User: The target is a cupin type-2 domain-containing protein from Chloroflexota.

Target sequence: MTTLTQLEWRTMADDHRYLIRDMALGDTTISETVLHPDQSTKGHAHPWPEVYLCNAGEGTLYLDHDGGHPLVAGARYVIPGGVHHRVSTVKGVTFTCVFEGPRR

Starting nanobody, numbered sequentially along the chain: QVQLVETGGGLVQAGGSLRLSCAASGNLSNLIFMGWFRQAPGKQRELVAAIFSNGITLYADSVKGRFTISRDNTKGSVYLQMNSLKPEDTAVYYCAALLPASPTTLLAYWGRGTQVTVSS

Computed backbone of the complex, before any changes:
Amino acid sequence: MTTLTQLEWRTMADDHRYLIRDMALGDTTISETVLHPDQSTKGHAHPWPEVYLCNAGEGTLYLDHDGGHPLVAGARYVIPGGVHHRVSTVKGVTFTCVFEGPRR
Amino acid sequence: QVQLVETGGGLVQAGGSLRLSCAASGNLSNLIFMGWFRQAPGKQRELVAAIFSNGITLYADSVKGRFTISRDNTKGSVYLQMNSLKPEDTAVYYCAALLPASPTTLLAYWGRGTQVTVSS
């Protein structure tokens, strides 16, 4: 028999830059970011890989030395461990991140 | 509604291989990913491998290079090929599917689980 779990958001940030909400699925984190117009994430790197899934709007995903990659609805990227990543947008963008383990 | 049925678990000696299958039925048109989680007694379910609707995969570090997740696009089935099995891989393996329910909620569907036991 198939069972069903409704996942609950936990707000991690809510300010003029973005709304970040996380939920747990086992040991895995599902994170949604609403990046507000004309904003940019701070950028960081971590040793584990992360998947980015763009839900709505448009922006640019910057990876280390690769320049910008379009972040438009339906776009999906795997960010390898250790790769610095940052998102910017003019009109706003909403994207989901998936990674193993808790947010650090 | 979504239904998930796992098959392929069993008892295997260390170094051996198993292939898990997950048959999925129901409306998966907005699927975020399907994948495999495992749970050993007294532990939370941990990610093993996930495959996203565009084919991107994500693996736990503990299984990289030994396990391969794949999806049959025509059948909608998801598979986990497990090679070089270790006693530490012993757990109940659950097929999972993650879908949006509303703009603010997600639903995780879990199969019943299949036992994998790796003996030394």

Every structure and outcome here comes from prediction, and no binding has been measured.

Consider the binder mutations F33->L and L98->S. F33 in CDR1 rests on target L25, and L98 in CDR3 on target I30. Do they raise, lower or preserve binding?

Reply: They lower predicted binding sharply, leaving no reliable pose. Both shrink side chains that cover hydrophobic target residues, and serine adds polarity, but their effects can't be separated. The starting sequence remains the best design so far.

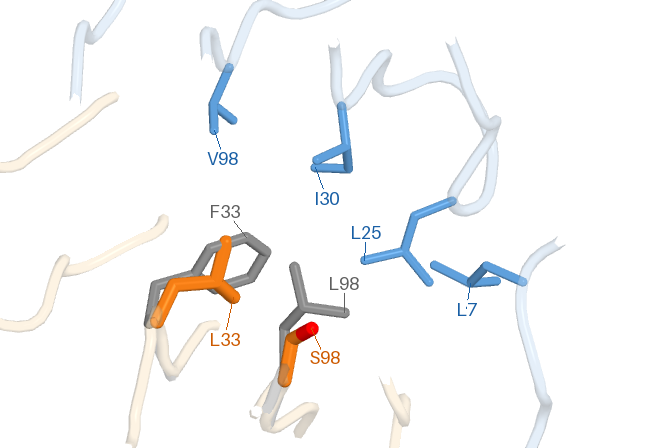
F33->L and L98->S overlaid on the earlier pose near target L7, L25, I30 and V98, with old side chains gray, new ones orange and target residues blue. These views use one predicted model apiece and draw its polar contacts as dashes; a bond that most other predictions lack is treated as absent in the text.

User: Y109, in the binder's CDR3, lies against target T2 and L4. Would Y109->R hurt how the binder sticks?

Reply: Yes, it's predicted to hurt badly, and the placement becomes uncertain. A long, charged arginine is probably a poor substitute for a flat ring against the target's leucine.

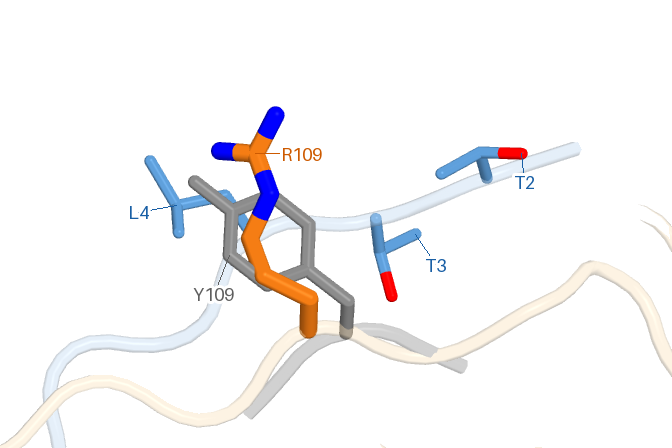
Y109->R beside target T2, T3 and L4.

User: Next door, binder A108 hydrogen-bonds to target T5, backbone to backbone. With A108->L, would the binder hold on more firmly?

Reply: No, much less firmly in the prediction, with no dependable arrangement. Leucine can make the same backbone bond, so the likely trouble is bulk where the two chains run close together.

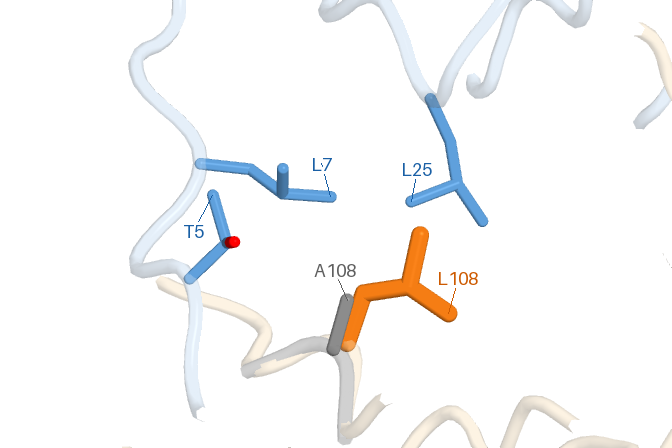
A108->L overlaid on the earlier pose near target T5, L7 and L25.

User: Back to binder L98, which touches target I30. Does the L98->R variant hold on more tightly?

Reply: Seemingly not; its predicted grip loosens greatly, and no clear binding mode emerges. Arginine would bring a charge into a hydrophobic contact. Together with the earlier serine design, this suggests the position needs a nonpolar side chain.

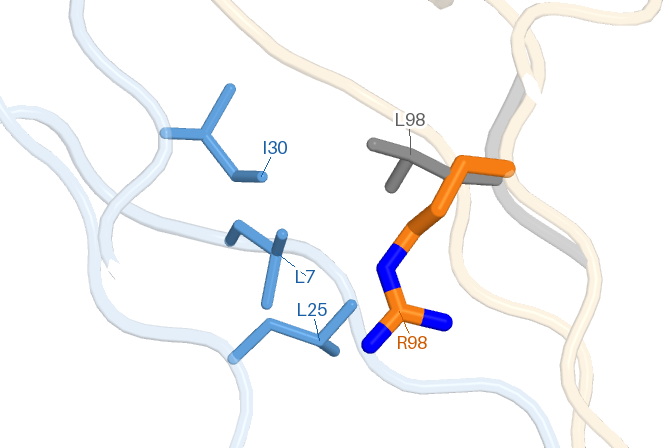
L98->R overlaid on the earlier pose near target L7, L25 and I30.

User: Consider F33->D with T104->L. Binder F33 covers target L25, while T104 in CDR3 has a backbone hydrogen bond with target W9. Does binding rise, fall or hold?

Reply: It falls steeply in the prediction, and the complex has no trustworthy pose. Aspartate against a leucine is chemically unfavorable, though the larger side chain at 104 could also contribute.

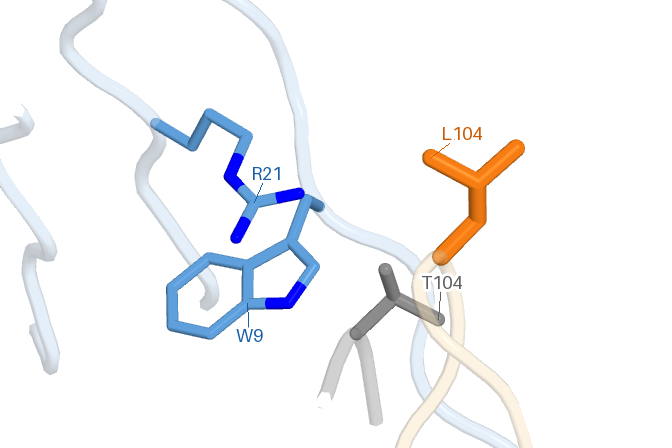
T104->L near target W9 and R21.

User: Would I32->L with S53->R hurt? Binder I32 in CDR1 has no consistent target contact, and S53 in CDR2 hydrogen-bonds to target R76.

Reply: Yes, the pair is predicted to hurt severely, leaving the binder's position unresolved. Arginine at 53 would face another positive charge in target R76. That repulsion is plausible, but this design doesn't isolate it.

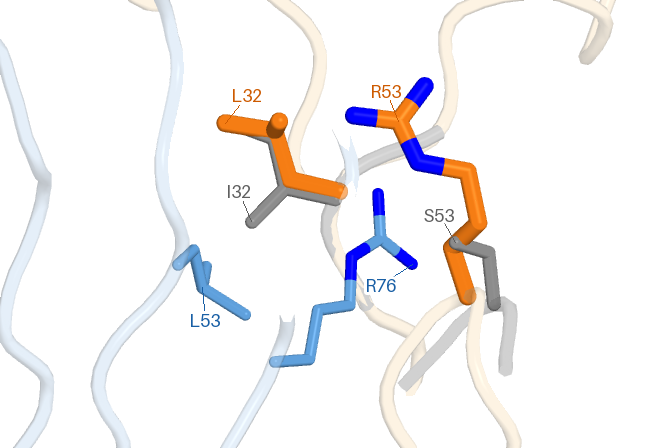
S53->R and I32->L overlaid on the earlier pose near target L53 and R76.

User: If the only mutation were F33->H, replacing the binder's ring on target L25, would the hold be firmer?

Reply: No, it's predicted to be less firm, again without a reliable pose. Histidine keeps a ring but is smaller and more polar. Every replacement so far gives up some of phenylalanine's hydrophobic surface, which may be what this spot needs.

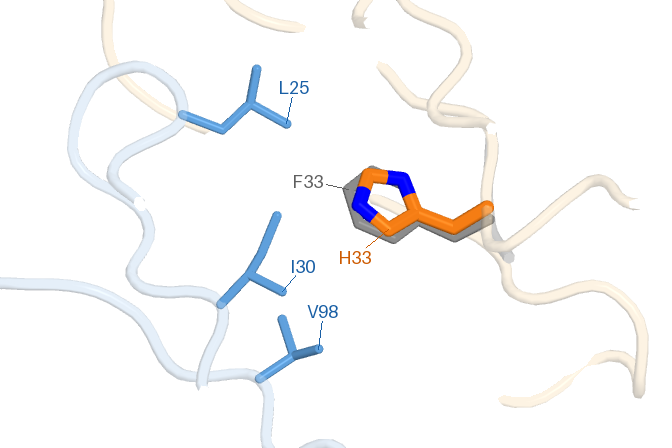
F33->H near target L25, I30 and V98.

User: Binder L106 in CDR3 pairs its backbone with target L7 and nestles against target M23 and I30. Does the L106->P variant grip more tightly?

Reply: Seemingly not; the modelled grip loosens, and P106 keeps no lasting contact with the target. Proline lacks a backbone NH and has a shorter reach, so it probably disrupts both the pairing and the hydrophobic fit.

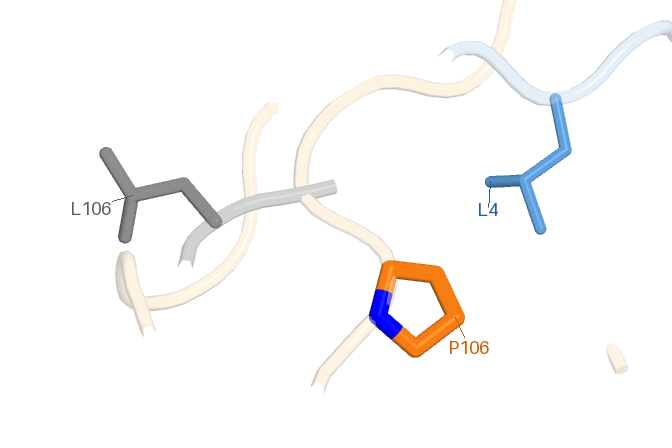
L106->P near target L4, with the old binder overlaid on the new pose.

User: Consider T57->V and L58->H in the binder's CDR2. T57 grazes target V78, and L58 sits on target P49, V51 and V98. Is binding raised, lowered or preserved?

Reply: Lowered, according to the prediction. V57 brushes target R76, and H58 keeps V51 and V98 but loses P49. Elsewhere, binder Q44 and L106 pick up target G26 and W9, while binder F37 and N54 lose target T28 and R76. Histidine may suit the nonpolar patch poorly, though either mutation could drive the shift.

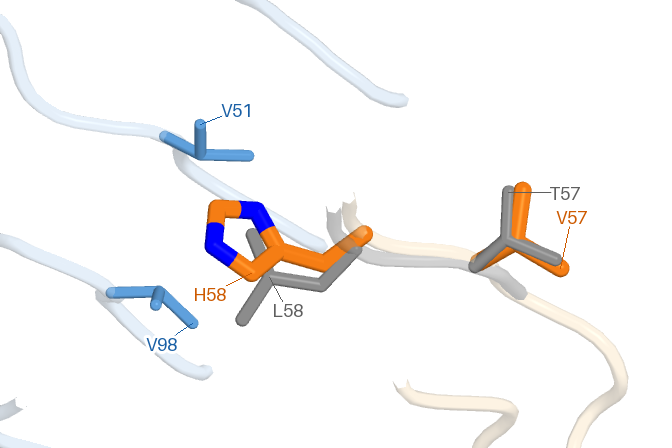
L58->H and T57->V near target V51 and V98, with the old binder overlaid on the new pose.

User: Would S53->N with I56->S hurt? In CDR2, binder S53 bonds to target R76, and I56 lies across target V51, R76, Y77 and V78.

Reply: Yes, it's predicted to hurt. N53 has no stable contact, and S56 only skims target V51 and R76. Losing a hydrogen bond and a broad hydrophobic contact probably explains it, in unknown proportions. The starting sequence is still the best design so far.

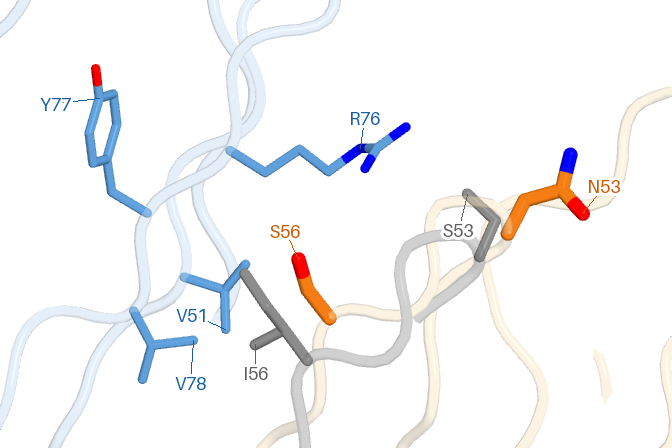
I56->S and S53->N near target V51, R76, Y77 and V78.

User: Suppose binder Y109, against target T2 and L4, takes the mutation Y109->H. Would the hold be firmer?

Reply: Yes, it's predicted to be firmer. H109 stays on target L4 and lets go of T2, while binder A108 now reaches target L25. Unlike arginine, histidine preserves a flat ring, and its smaller size may let CDR3 settle closer. This becomes the best design so far, and Y109->H carries forward.

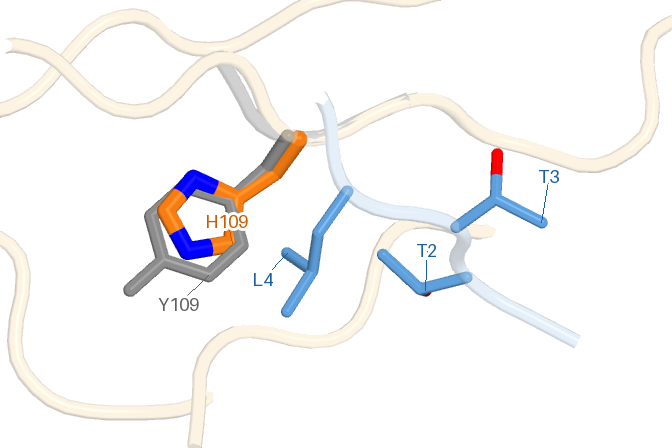
Y109->H beside target T2, T3 and L4.

User: In that design, binder I32 just brushes target L53. Does the I32->L variant hold on more tightly?

Reply: Seemingly not; its predicted grip loosens. L32 makes the same faint contact, but binder A108 loses target L25. The local contacts don't explain this; altered branching might reshape CDR1. I32 stays.

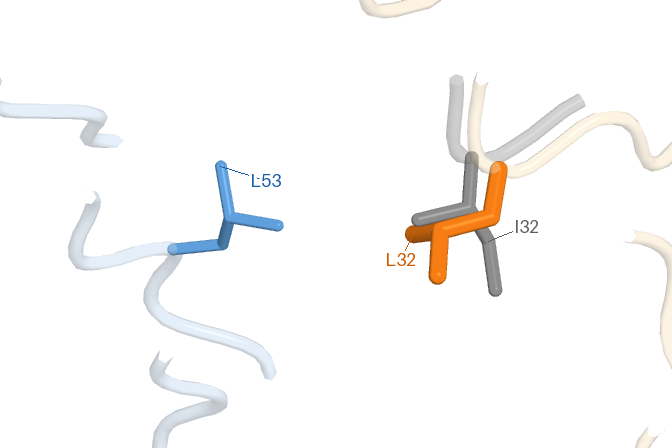
I32->L near target L53.

User: Consider T104->A. In the best design so far, binder T104 only grazes target W9. Does this raise, lower or preserve binding?

Reply: It raises predicted binding. A104 makes a backbone hydrogen bond with target W9, and binder E46 no longer sits close to the similarly negative target E100. A smaller, unbranched side chain may let the loop approach more easily. The best design so far now carries Y109->H and T104->A.

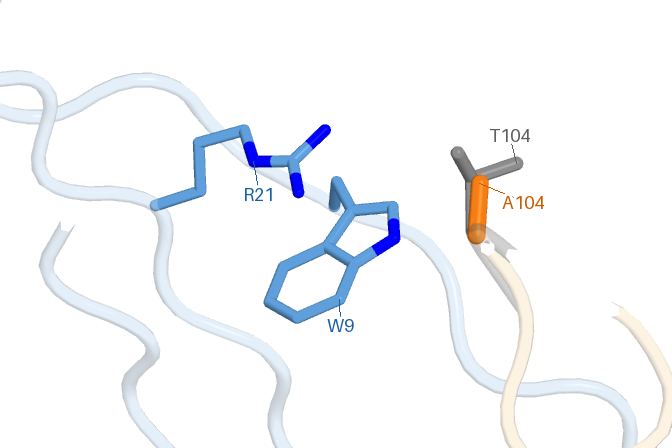
T104->A near target W9 and R21.

User: Would adding I56->V and A108->V hurt? Binder I56 touches target V51, Y77 and V78, while A108 pairs with target T5's backbone and rests on target L25.

Reply: Yes, they're predicted to hurt greatly, and no convincing pose remains. Valine may crowd position 108, as leucine seems to, while trimming I56 removes hydrophobic surface. Neither can be singled out, and neither is kept.

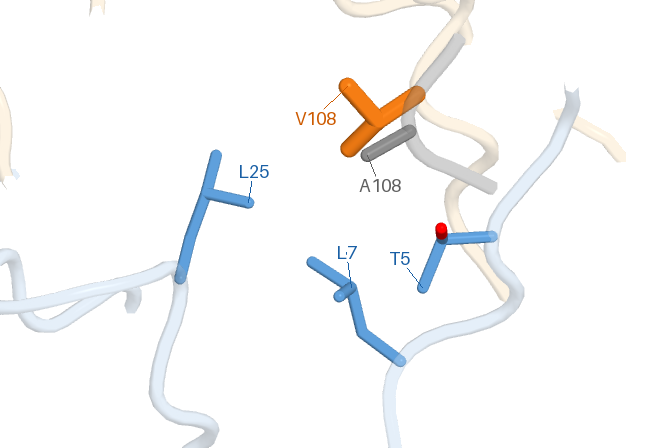
A108->V near target T5, L7 and L25.

User: Binder F52 in CDR2 spans target V51, L53 and V98. With F52->I, would the binder hold on more firmly?

Reply: No, far less firmly in the prediction. I52 keeps target V51 and L53 but misses V98. Binder L58 also loses V98, and the hydrogen bonds from binder S53 to target R76 and binder D61 to target E100 disappear. Binder H109 gains only target T2. The broad ring probably seats this whole region in a way isoleucine cannot, so F52 stays.

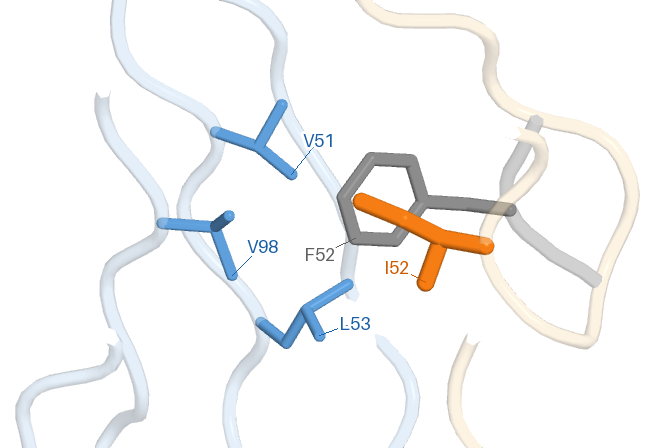
F52->I near target V51, L53 and V98.

User: In CDR2, binder N54 leans on target R76, and Y59 lightly touches target E100. Does the variant with N54->Y and Y59->F hold on more tightly?

Reply: Seemingly yes, by the prediction. Y54 only brushes target G74 and R76, and F59 still just grazes E100. These faint contacts don't explain the gain, and neither mutation can take sole credit. Both are kept.

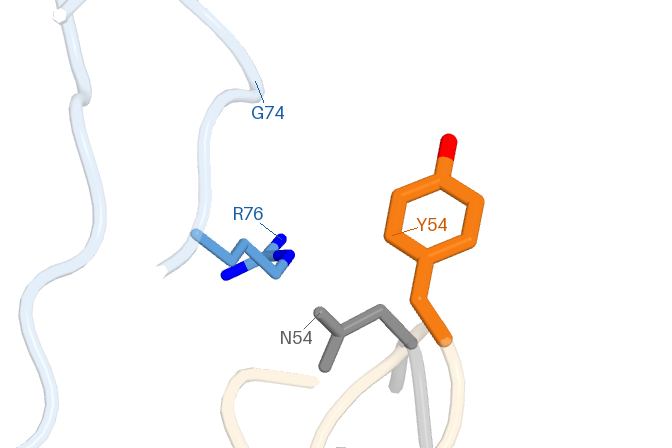
N54->Y near target G74 and R76.

User: Which design is best overall, and what does this target want from a binder?

Reply: The best carries N54->Y, Y59->F, T104->A and Y109->H. It has a confidently modelled interface and is predicted to bind far better than the start.

Its sequence: QVQLVETGGGLVQAGGSLRLSCAASGNLSNLIFMGWFRQAPGKQRELVAAIFSYGITLFADSVKGRFTISRDNTKGSVYLQMNSLKPEDTAVYYCAALLPASPATLLAHWGRGTQVTVSS

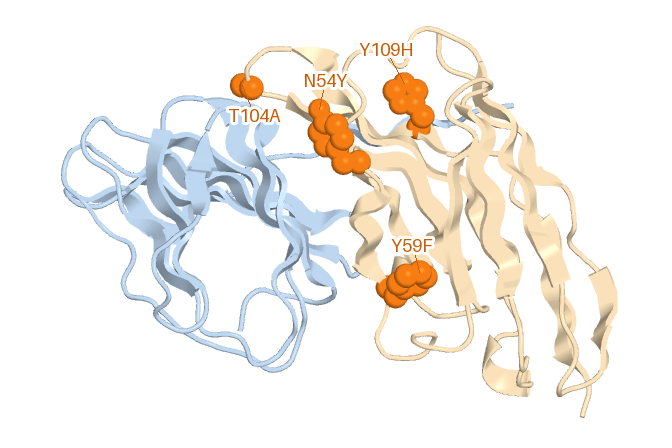
The whole final complex, with the target pale blue, the binder pale orange and the side chains that differ from the start as orange spheres.

The predictions favor a binder whose backbone runs along the target's N-terminal stretch, with binder W110, A108, L106 and A104 hydrogen-bonding to target T3, T5, L7 and W9, respectively. That calls for small side chains at 104 and 108, leucine at 106 and a compact ring at 109 against target L4.

They also favor hydrophobic cover: binder F52, I56 and L58 around target V51, and binder L98 on target L7 and I30, with the small, polar binder S53 bonding to target R76. In the binder's framework, F37 and W110 cover target L25, and the R45 and L47 backbones hold target D27, though none of these is varied here. Binder I32 and F33 seem worth keeping despite making no firm contact in the final complex.

The changes to avoid, on these predictions, are arginine at binder positions 98 or 109, bulk at 108, proline at 106, a polar residue at 33 and loss of the ring at 52.